The target was a tetratricopeptide repeat protein from Chryseobacterium, or possibly a single domain of it. The binding site lay mainly on its helices, where numerous acidic and polar side chains accompanied a tyrosine and an isoleucine, and extended into neighbouring loops.

Target sequence: MKLKNGFGLSKNLKFLRQQMLKNDFKDANKIFNKISKDDKNFSLTEDEVNSWGYQLIEQGKKNEAMEIFKLNTLLFPKSSNVYDSYGEILETLGNRKEAIINYRKSLELNPDNTNAANYLKDKK

Starting minibinder, 79 residues: PTELERALATLARFIGKQLRASAAGKTREEKEAAFELNVYMIRFRFKRVLRELGANLTPGEEAEKERQVLEAVRELVLA

The two are predicted to dock like this:
Amino acid sequence: MKLKNGFGLSKNLKFLRQQMLKNDFKDANKIFNKISKDDKNFSLTEDEVNSWGYQLIEQGKKNEAMEIFKLNTLLFPKSSNVYDSYGEILETLGNRKEAIINYRKSLELNPDNTNAANYLKDKK
Amino acid sequence: PTELERALATLARFIGKQLRASAAGKTREEKEAAFELNVYMIRFRFKRVLRELGANLTPGEEAEKERQVLEAVRELVLA
């Protein structure tokens, strides 16, 4: 794996990426579940999945990034940061209603999340 | 410090504390890898802070402020 600008993909993440590309980033949770059923040692870290999501944004693939951030909320449902990132892409794509929901969840899980708190300050 | 400088310091501190906690007990090399994994997130959020505050920076000023945020996060992660 070659790091470029400080980013690299693990073997497992590269495999997931290949399967996601084949399915046009649809049904990410089902793809992950099948891979996990077929390989009990298949695992991903929150940070590598999150990093891939932001890399997709830089490539102009915001809808794909949204699918990856959504998946991360399912893989790590108690992590404040996964909801922060999912809310962020939802706002970027103009889905403010769902962005607010996810930023609220992020703040609930980590009350010190000033990014989420500032976002929500002007929302009713 | 300006409103922008305060917002960027807050951003860097928040991300740095989160990454330091998640990398606790790791080697320096592993902590550097954790930082590098998150460069894309830091850059995106940096640009969002600029946009939300209506910052009007030259490209050189923007690059220098981005570098400073990245270094601040890196220092916290490696601390």

All structures and effects on binding described here were computationally predicted, not measured. The starting binder engaged the site chiefly through helix 2, using Glu36, Leu37, Tyr40, Met41, Phe44 and Arg45, with helix 1 contributing Phe14. Each candidate was made from, and compared with, the best design so far, termed the parent.

## Candidate 1: Arg45Gln

Arg45Gln, in helix 2, was predicted to impair binding severely. The arginine had formed salt bridges with target Asp84 and Glu88 and hydrogen bonds with target Tyr54 and Ser85, whereas the variant could not be placed reliably. A shorter, uncharged side chain probably could not satisfy this acidic patch.

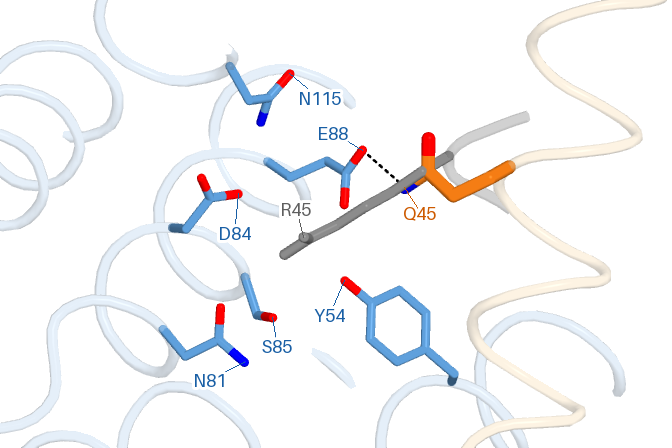
Arg45Gln near target Tyr54, Asp84, Ser85 and Glu88, with the old side chain in gray, the new one in orange and target residues in blue. In every panel, a dashed line is a polar contact in that particular model; the discussion ignores those that don't recur across predictions.

## Candidate 2: Phe44Asn

With Phe44Asn in helix 2, predicted affinity decreased. The phenyl ring had rested against target Tyr54, Ile57 and Glu88, but asparagine reached only the tyrosine, suggesting that this partly hydrophobic surface needed a larger nonpolar partner.

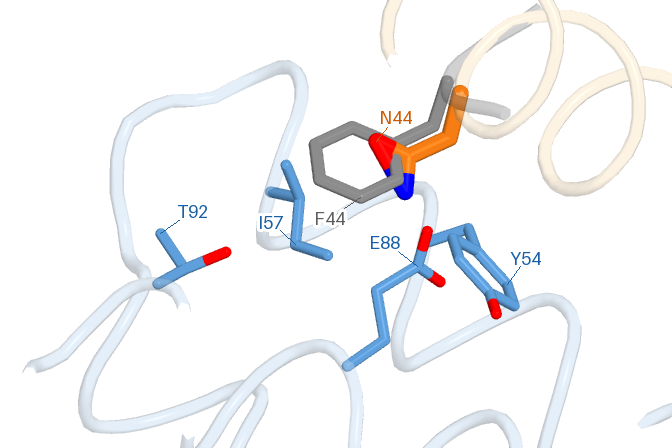
Phe44Asn beside target Tyr54, Ile57, Glu88 and Thr92.

## Candidate 3: Leu37Lys and Arg48Pro

The helix 2 replacements Leu37Lys and Arg48Pro were predicted to be strongly deleterious. Leu37 had contacted target Phe7 and Ser51, with a backbone hydrogen bond to the latter, while Arg48 had only grazed the target. No dependable binding mode remained. Either a charge within the interface or a proline within the helix could have been responsible.

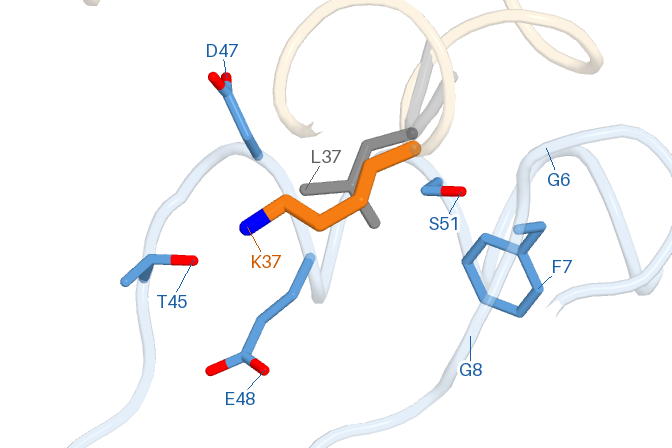
Leu37Lys, overlaid on the parent's pose, near target Phe7, Asp47, Glu48 and Ser51.

## Candidate 4: Arg43Tyr

Arg43Tyr, in helix 2, was predicted to be neutral and was not retained. A marginal contact with target Glu58 gave way to packing against target Leu3. Other packing gains may have been offset by losses at binder Phe44 and Arg45, including the latter's salt bridge to target Glu88.

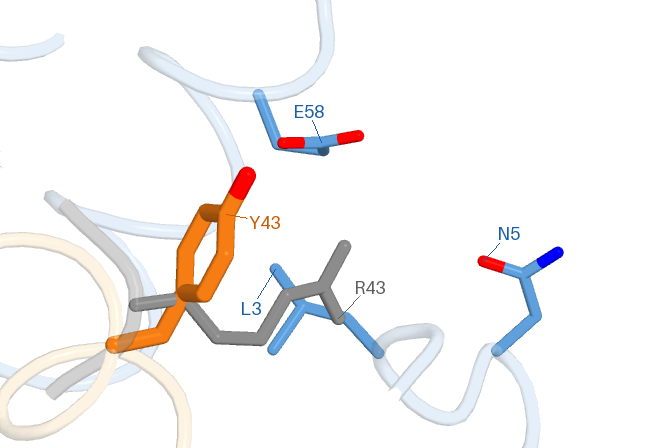
Arg43Tyr with target Leu3, Asn5 and Glu58.

## Candidate 5: Ser22Arg and Tyr40Pro

Ser22Arg in helix 1, combined with Tyr40Pro in helix 2, was predicted to improve binding, and this candidate became the parent. Whereas serine had scarcely reached target Asp47, arginine formed salt bridges with both it and Glu46. Proline kept the tyrosine's contacts with target Tyr54 and Gln55 but lost Phe7 and Glu58. The added charge pairing was the likelier source of the gain, although neither replacement was tested alone.

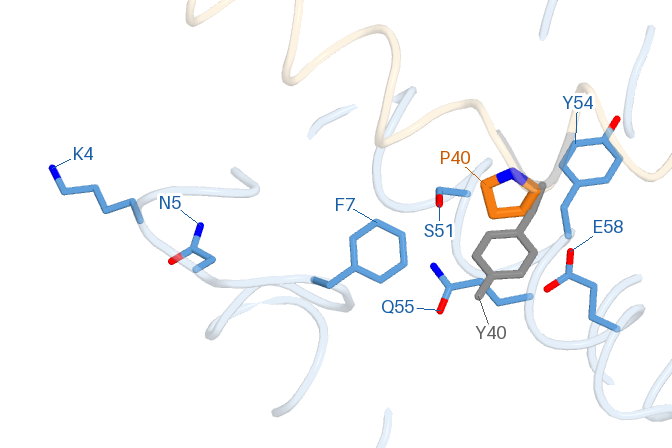
Tyr40Pro near target Phe7, Tyr54, Gln55 and Glu58.

## Candidate 6: Glu36Gln

Predicted affinity was essentially unchanged by Glu36Gln in helix 2, so the parent stood. Both side chains merely brushed the target's N-terminal segment, where this charge apparently mattered little.

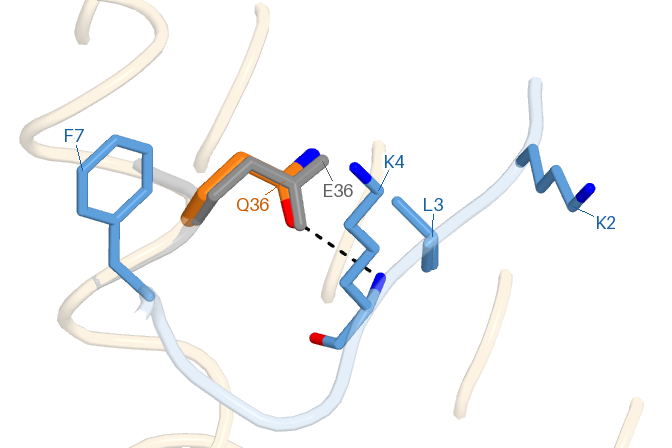
Glu36Gln alongside target Lys2, Leu3, Lys4 and Phe7.

## Candidate 7: Ala34Phe

The helix 2 variant Ala34Phe outperformed the parent in silico and was carried forward. Alanine had made no persistent contact, but the larger ring lay against target Asp47, plausibly extending the buried surface. Among the accompanying shifts, binder Arg22 gained packing against target Asn81, while binder Arg45 lost its hydrogen bond to target Tyr54.

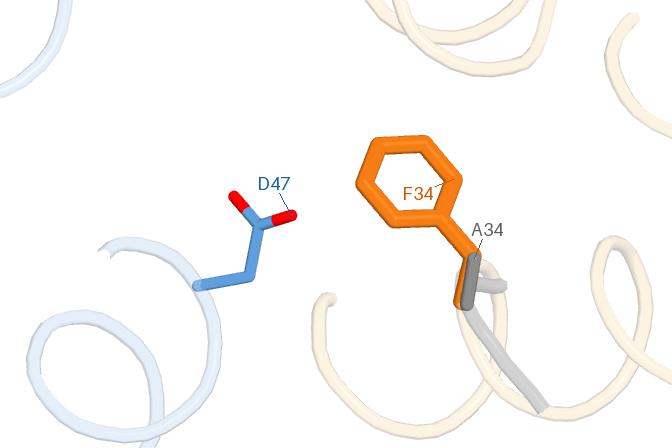
Ala34Phe next to target Asp47.

## Candidate 8: Ala7Lys

In helix 1, Ala7Lys was predicted to be neutral and was set aside. Neither residue engaged the target consistently, so the added positive charge presumably found no acidic partner.

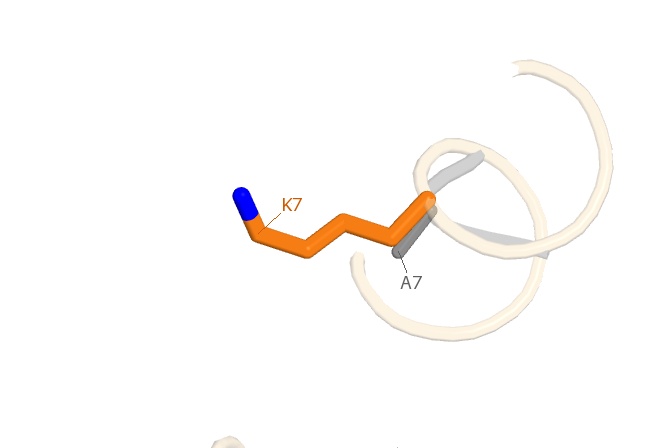
Ala7Lys, with no target residue near enough to be drawn.

## Candidate 9: Leu37Ser and Phe44Lys

When Leu37Ser and Phe44Lys were combined in helix 2, predicted affinity decreased sharply. Leu37 had sat against target Gly8, Asp47 and Ser51, and Phe44 against target Tyr54, Ile57, Glu88 and Thr92. The variant had no well-defined position on the target. Loss of nonpolar packing was a likely cause, but could not be apportioned between the replacements.

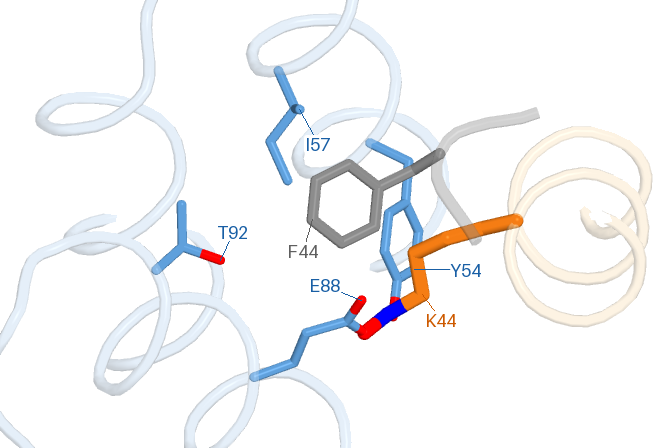
Phe44Lys with target Tyr54, Ile57, Glu88 and Thr92.

## Candidate 10: Asn38Gln and Met41Lys

Together, Asn38Gln and Met41Lys in helix 2 were predicted to be beneficial, and both were kept. Asn38 had lacked a stable partner, whereas glutamine, one methylene longer, hydrogen-bonded to target Asp47. Lysine preserved methionine's packing against target Tyr54 and added a hydrogen bond to target Asn81 and a salt bridge to Asp84. Its aliphatic stem and charged tip appeared well matched to this mixed surface, though either replacement could have driven the gain.

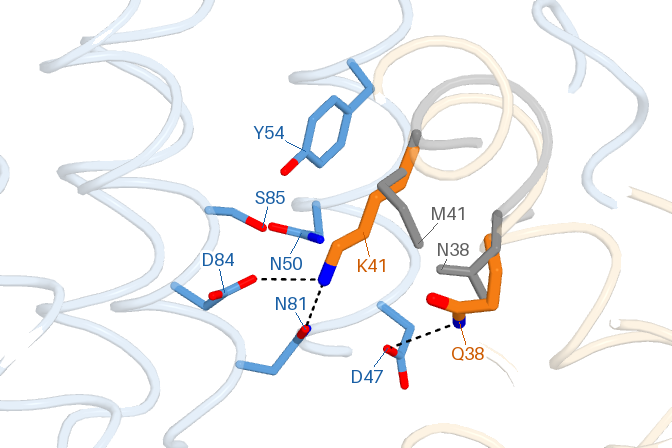
Met41Lys and Asn38Gln among target Asp47, Tyr54, Asn81 and Asp84.

## Candidate 11: Phe14Gln

Phe14Gln, in helix 1, performed about as well as the parent in silico and was not adopted. Both residues lay against target Thr114, a contact that seemed not to require an aromatic ring.

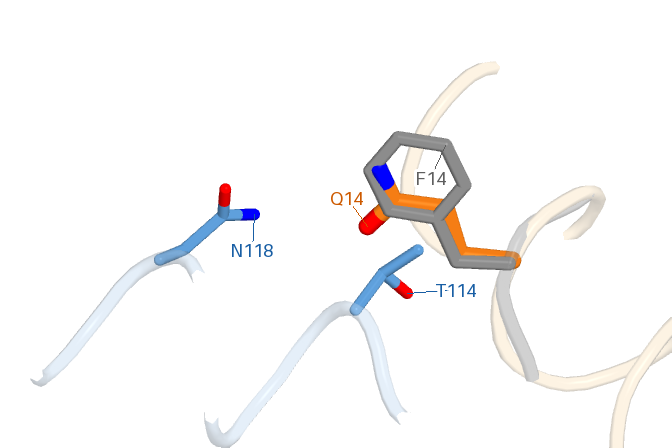
Phe14Gln beside target Thr114 and Asn118.

## Candidate 12: Pro40Leu

Pro40Leu, in helix 2, left predicted affinity much the same, and proline stayed. Leucine touched the same target residues, Tyr54 and Gln55, and its greater helix propensity brought no evident advantage. Nearby, binder Lys41 gained a hydrogen bond to target Ser85 as the backbone of binder Leu37 lost one to target Ser51.

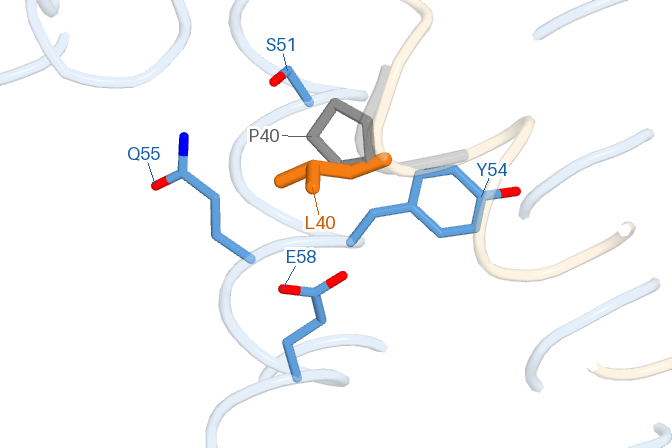
Pro40Leu near target Ser51, Tyr54, Gln55 and Glu58.

## Candidate 13: Phe34Arg and Leu37His

Phe34Arg with Leu37His, both in helix 2, was predicted to impair binding greatly. The local contacts did not explain this: arginine exchanged packing against target Asp47 for a salt bridge, and histidine kept leucine's contacts with target Asp47, Glu48 and Ser51. Burial of a polar imidazole may have been costly, as may the loss of hydrogen bonds from binder Gln18 to target Asn110 and Asp112.

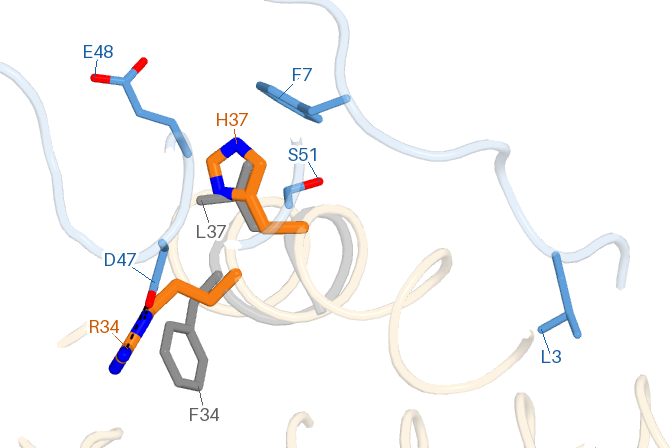
Leu37His and Phe34Arg with target Asp47, Glu48 and Ser51.

## Candidate 14: Pro40Tyr and Arg43His

The helix 2 pair Pro40Tyr and Arg43His was predicted to be neutral, leaving the parent in place. Tyrosine added target Leu3 and Glu58 to proline's contacts, while histidine replaced a salt bridge to target Glu58 with a hydrogen bond. These effects may have cancelled, or each may have been small.

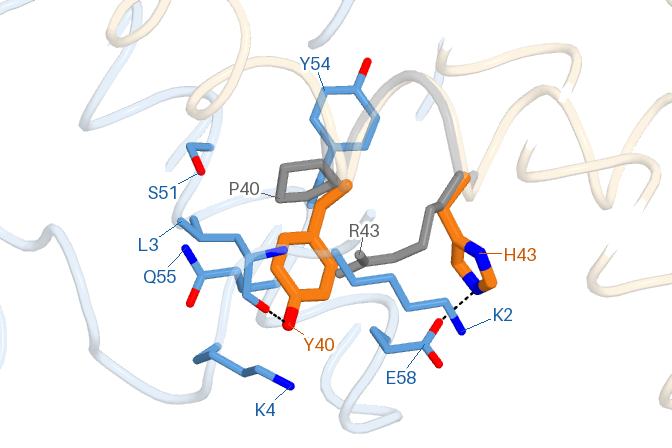
Pro40Tyr and Arg43His near target Leu3, Tyr54, Gln55 and Glu58.

## Candidate 15: Arg22Asn and Leu37Met

Carrying Arg22Asn in helix 1 and Leu37Met in helix 2, this candidate underperformed in silico. Asparagine lost the salt bridges to target Glu46 and Asp47, whereas methionine preserved most of leucine's contacts. Binder Gln18 and Gln38 also lost hydrogen bonds. The missing charge offered the simplest explanation, without excluding a cost from methionine.

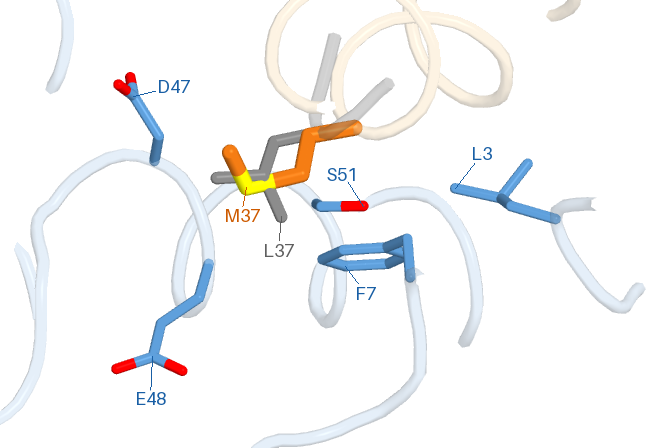
Leu37Met beside target Asp47, Glu48 and Ser51.

## Candidate 16: Gln18Ala and Pro40Phe

Gln18Ala in helix 1 and Pro40Phe in helix 2 had little joint effect on predicted affinity and were not retained. Alanine gave up hydrogen bonds to target Asn110 and the Asp112 backbone, and binder Lys41 lost its salt bridge. Phenylalanine extended proline's packing to target Leu3, Gly6 and Glu58, perhaps compensating.

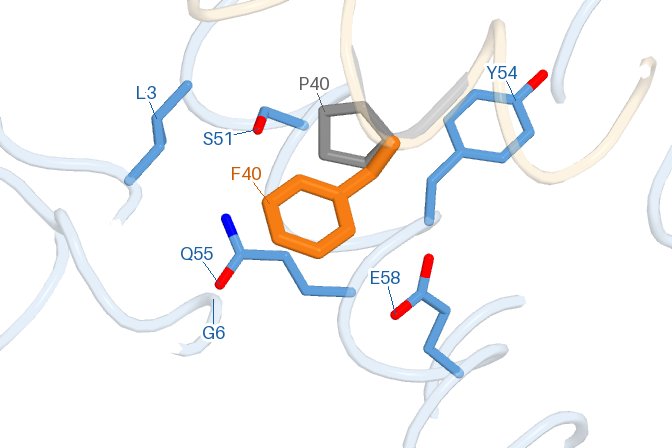
Pro40Phe with target Leu3, Gly6, Tyr54, Gln55 and Glu58.

## The resulting design and the target's preferences

Candidate 10 was the best design overall, far outperforming the start in silico. It carried Ser22Arg, Ala34Phe, Asn38Gln, Tyr40Pro and Met41Lys.

Final sequence: PTELERALATLARFIGKQLRARAAGKTREEKEAFFELQVPKIRFRFKRVLRELGANLTPGEEAEKERQVLEAVRELVLA

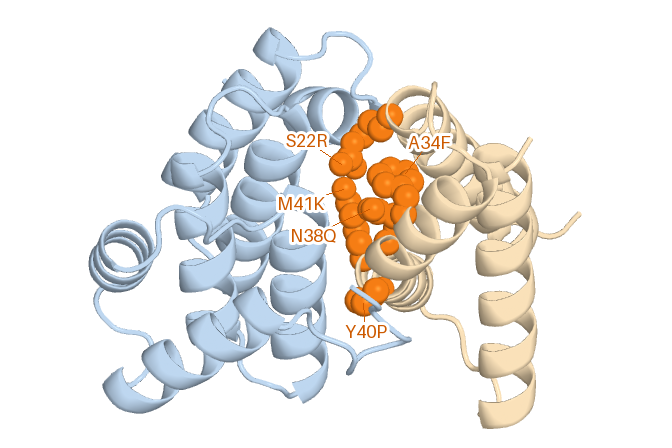
The whole final complex, with the target in pale blue, the binder in pale orange and side chains that differ from the start as orange spheres.

The predictions favored long, positively charged side chains facing two acidic patches: binder Arg22 at target Glu46 and Asp47, and binder Lys41, Arg45 and Arg48 at target Asp84 and Glu88. Of these, only Arg45 was tested in isolation. They also favored bulky nonpolar residues, with binder Phe44 against target Tyr54 and Ile57, and binder Phe34 against target Asp47, which also accepted a hydrogen bond from binder Gln38. Leucine appeared preferable at binder position 37, although every alternative came with a second replacement.

Binder positions 7, 14, 36, 40 and 43 tolerated the residues tried, and extra packing at position 40 gave no evident benefit. The predictions argued against removing the charge at 45 and probably 22, placing polar residues at 44 and probably 37, and, more tentatively, introducing proline at 48.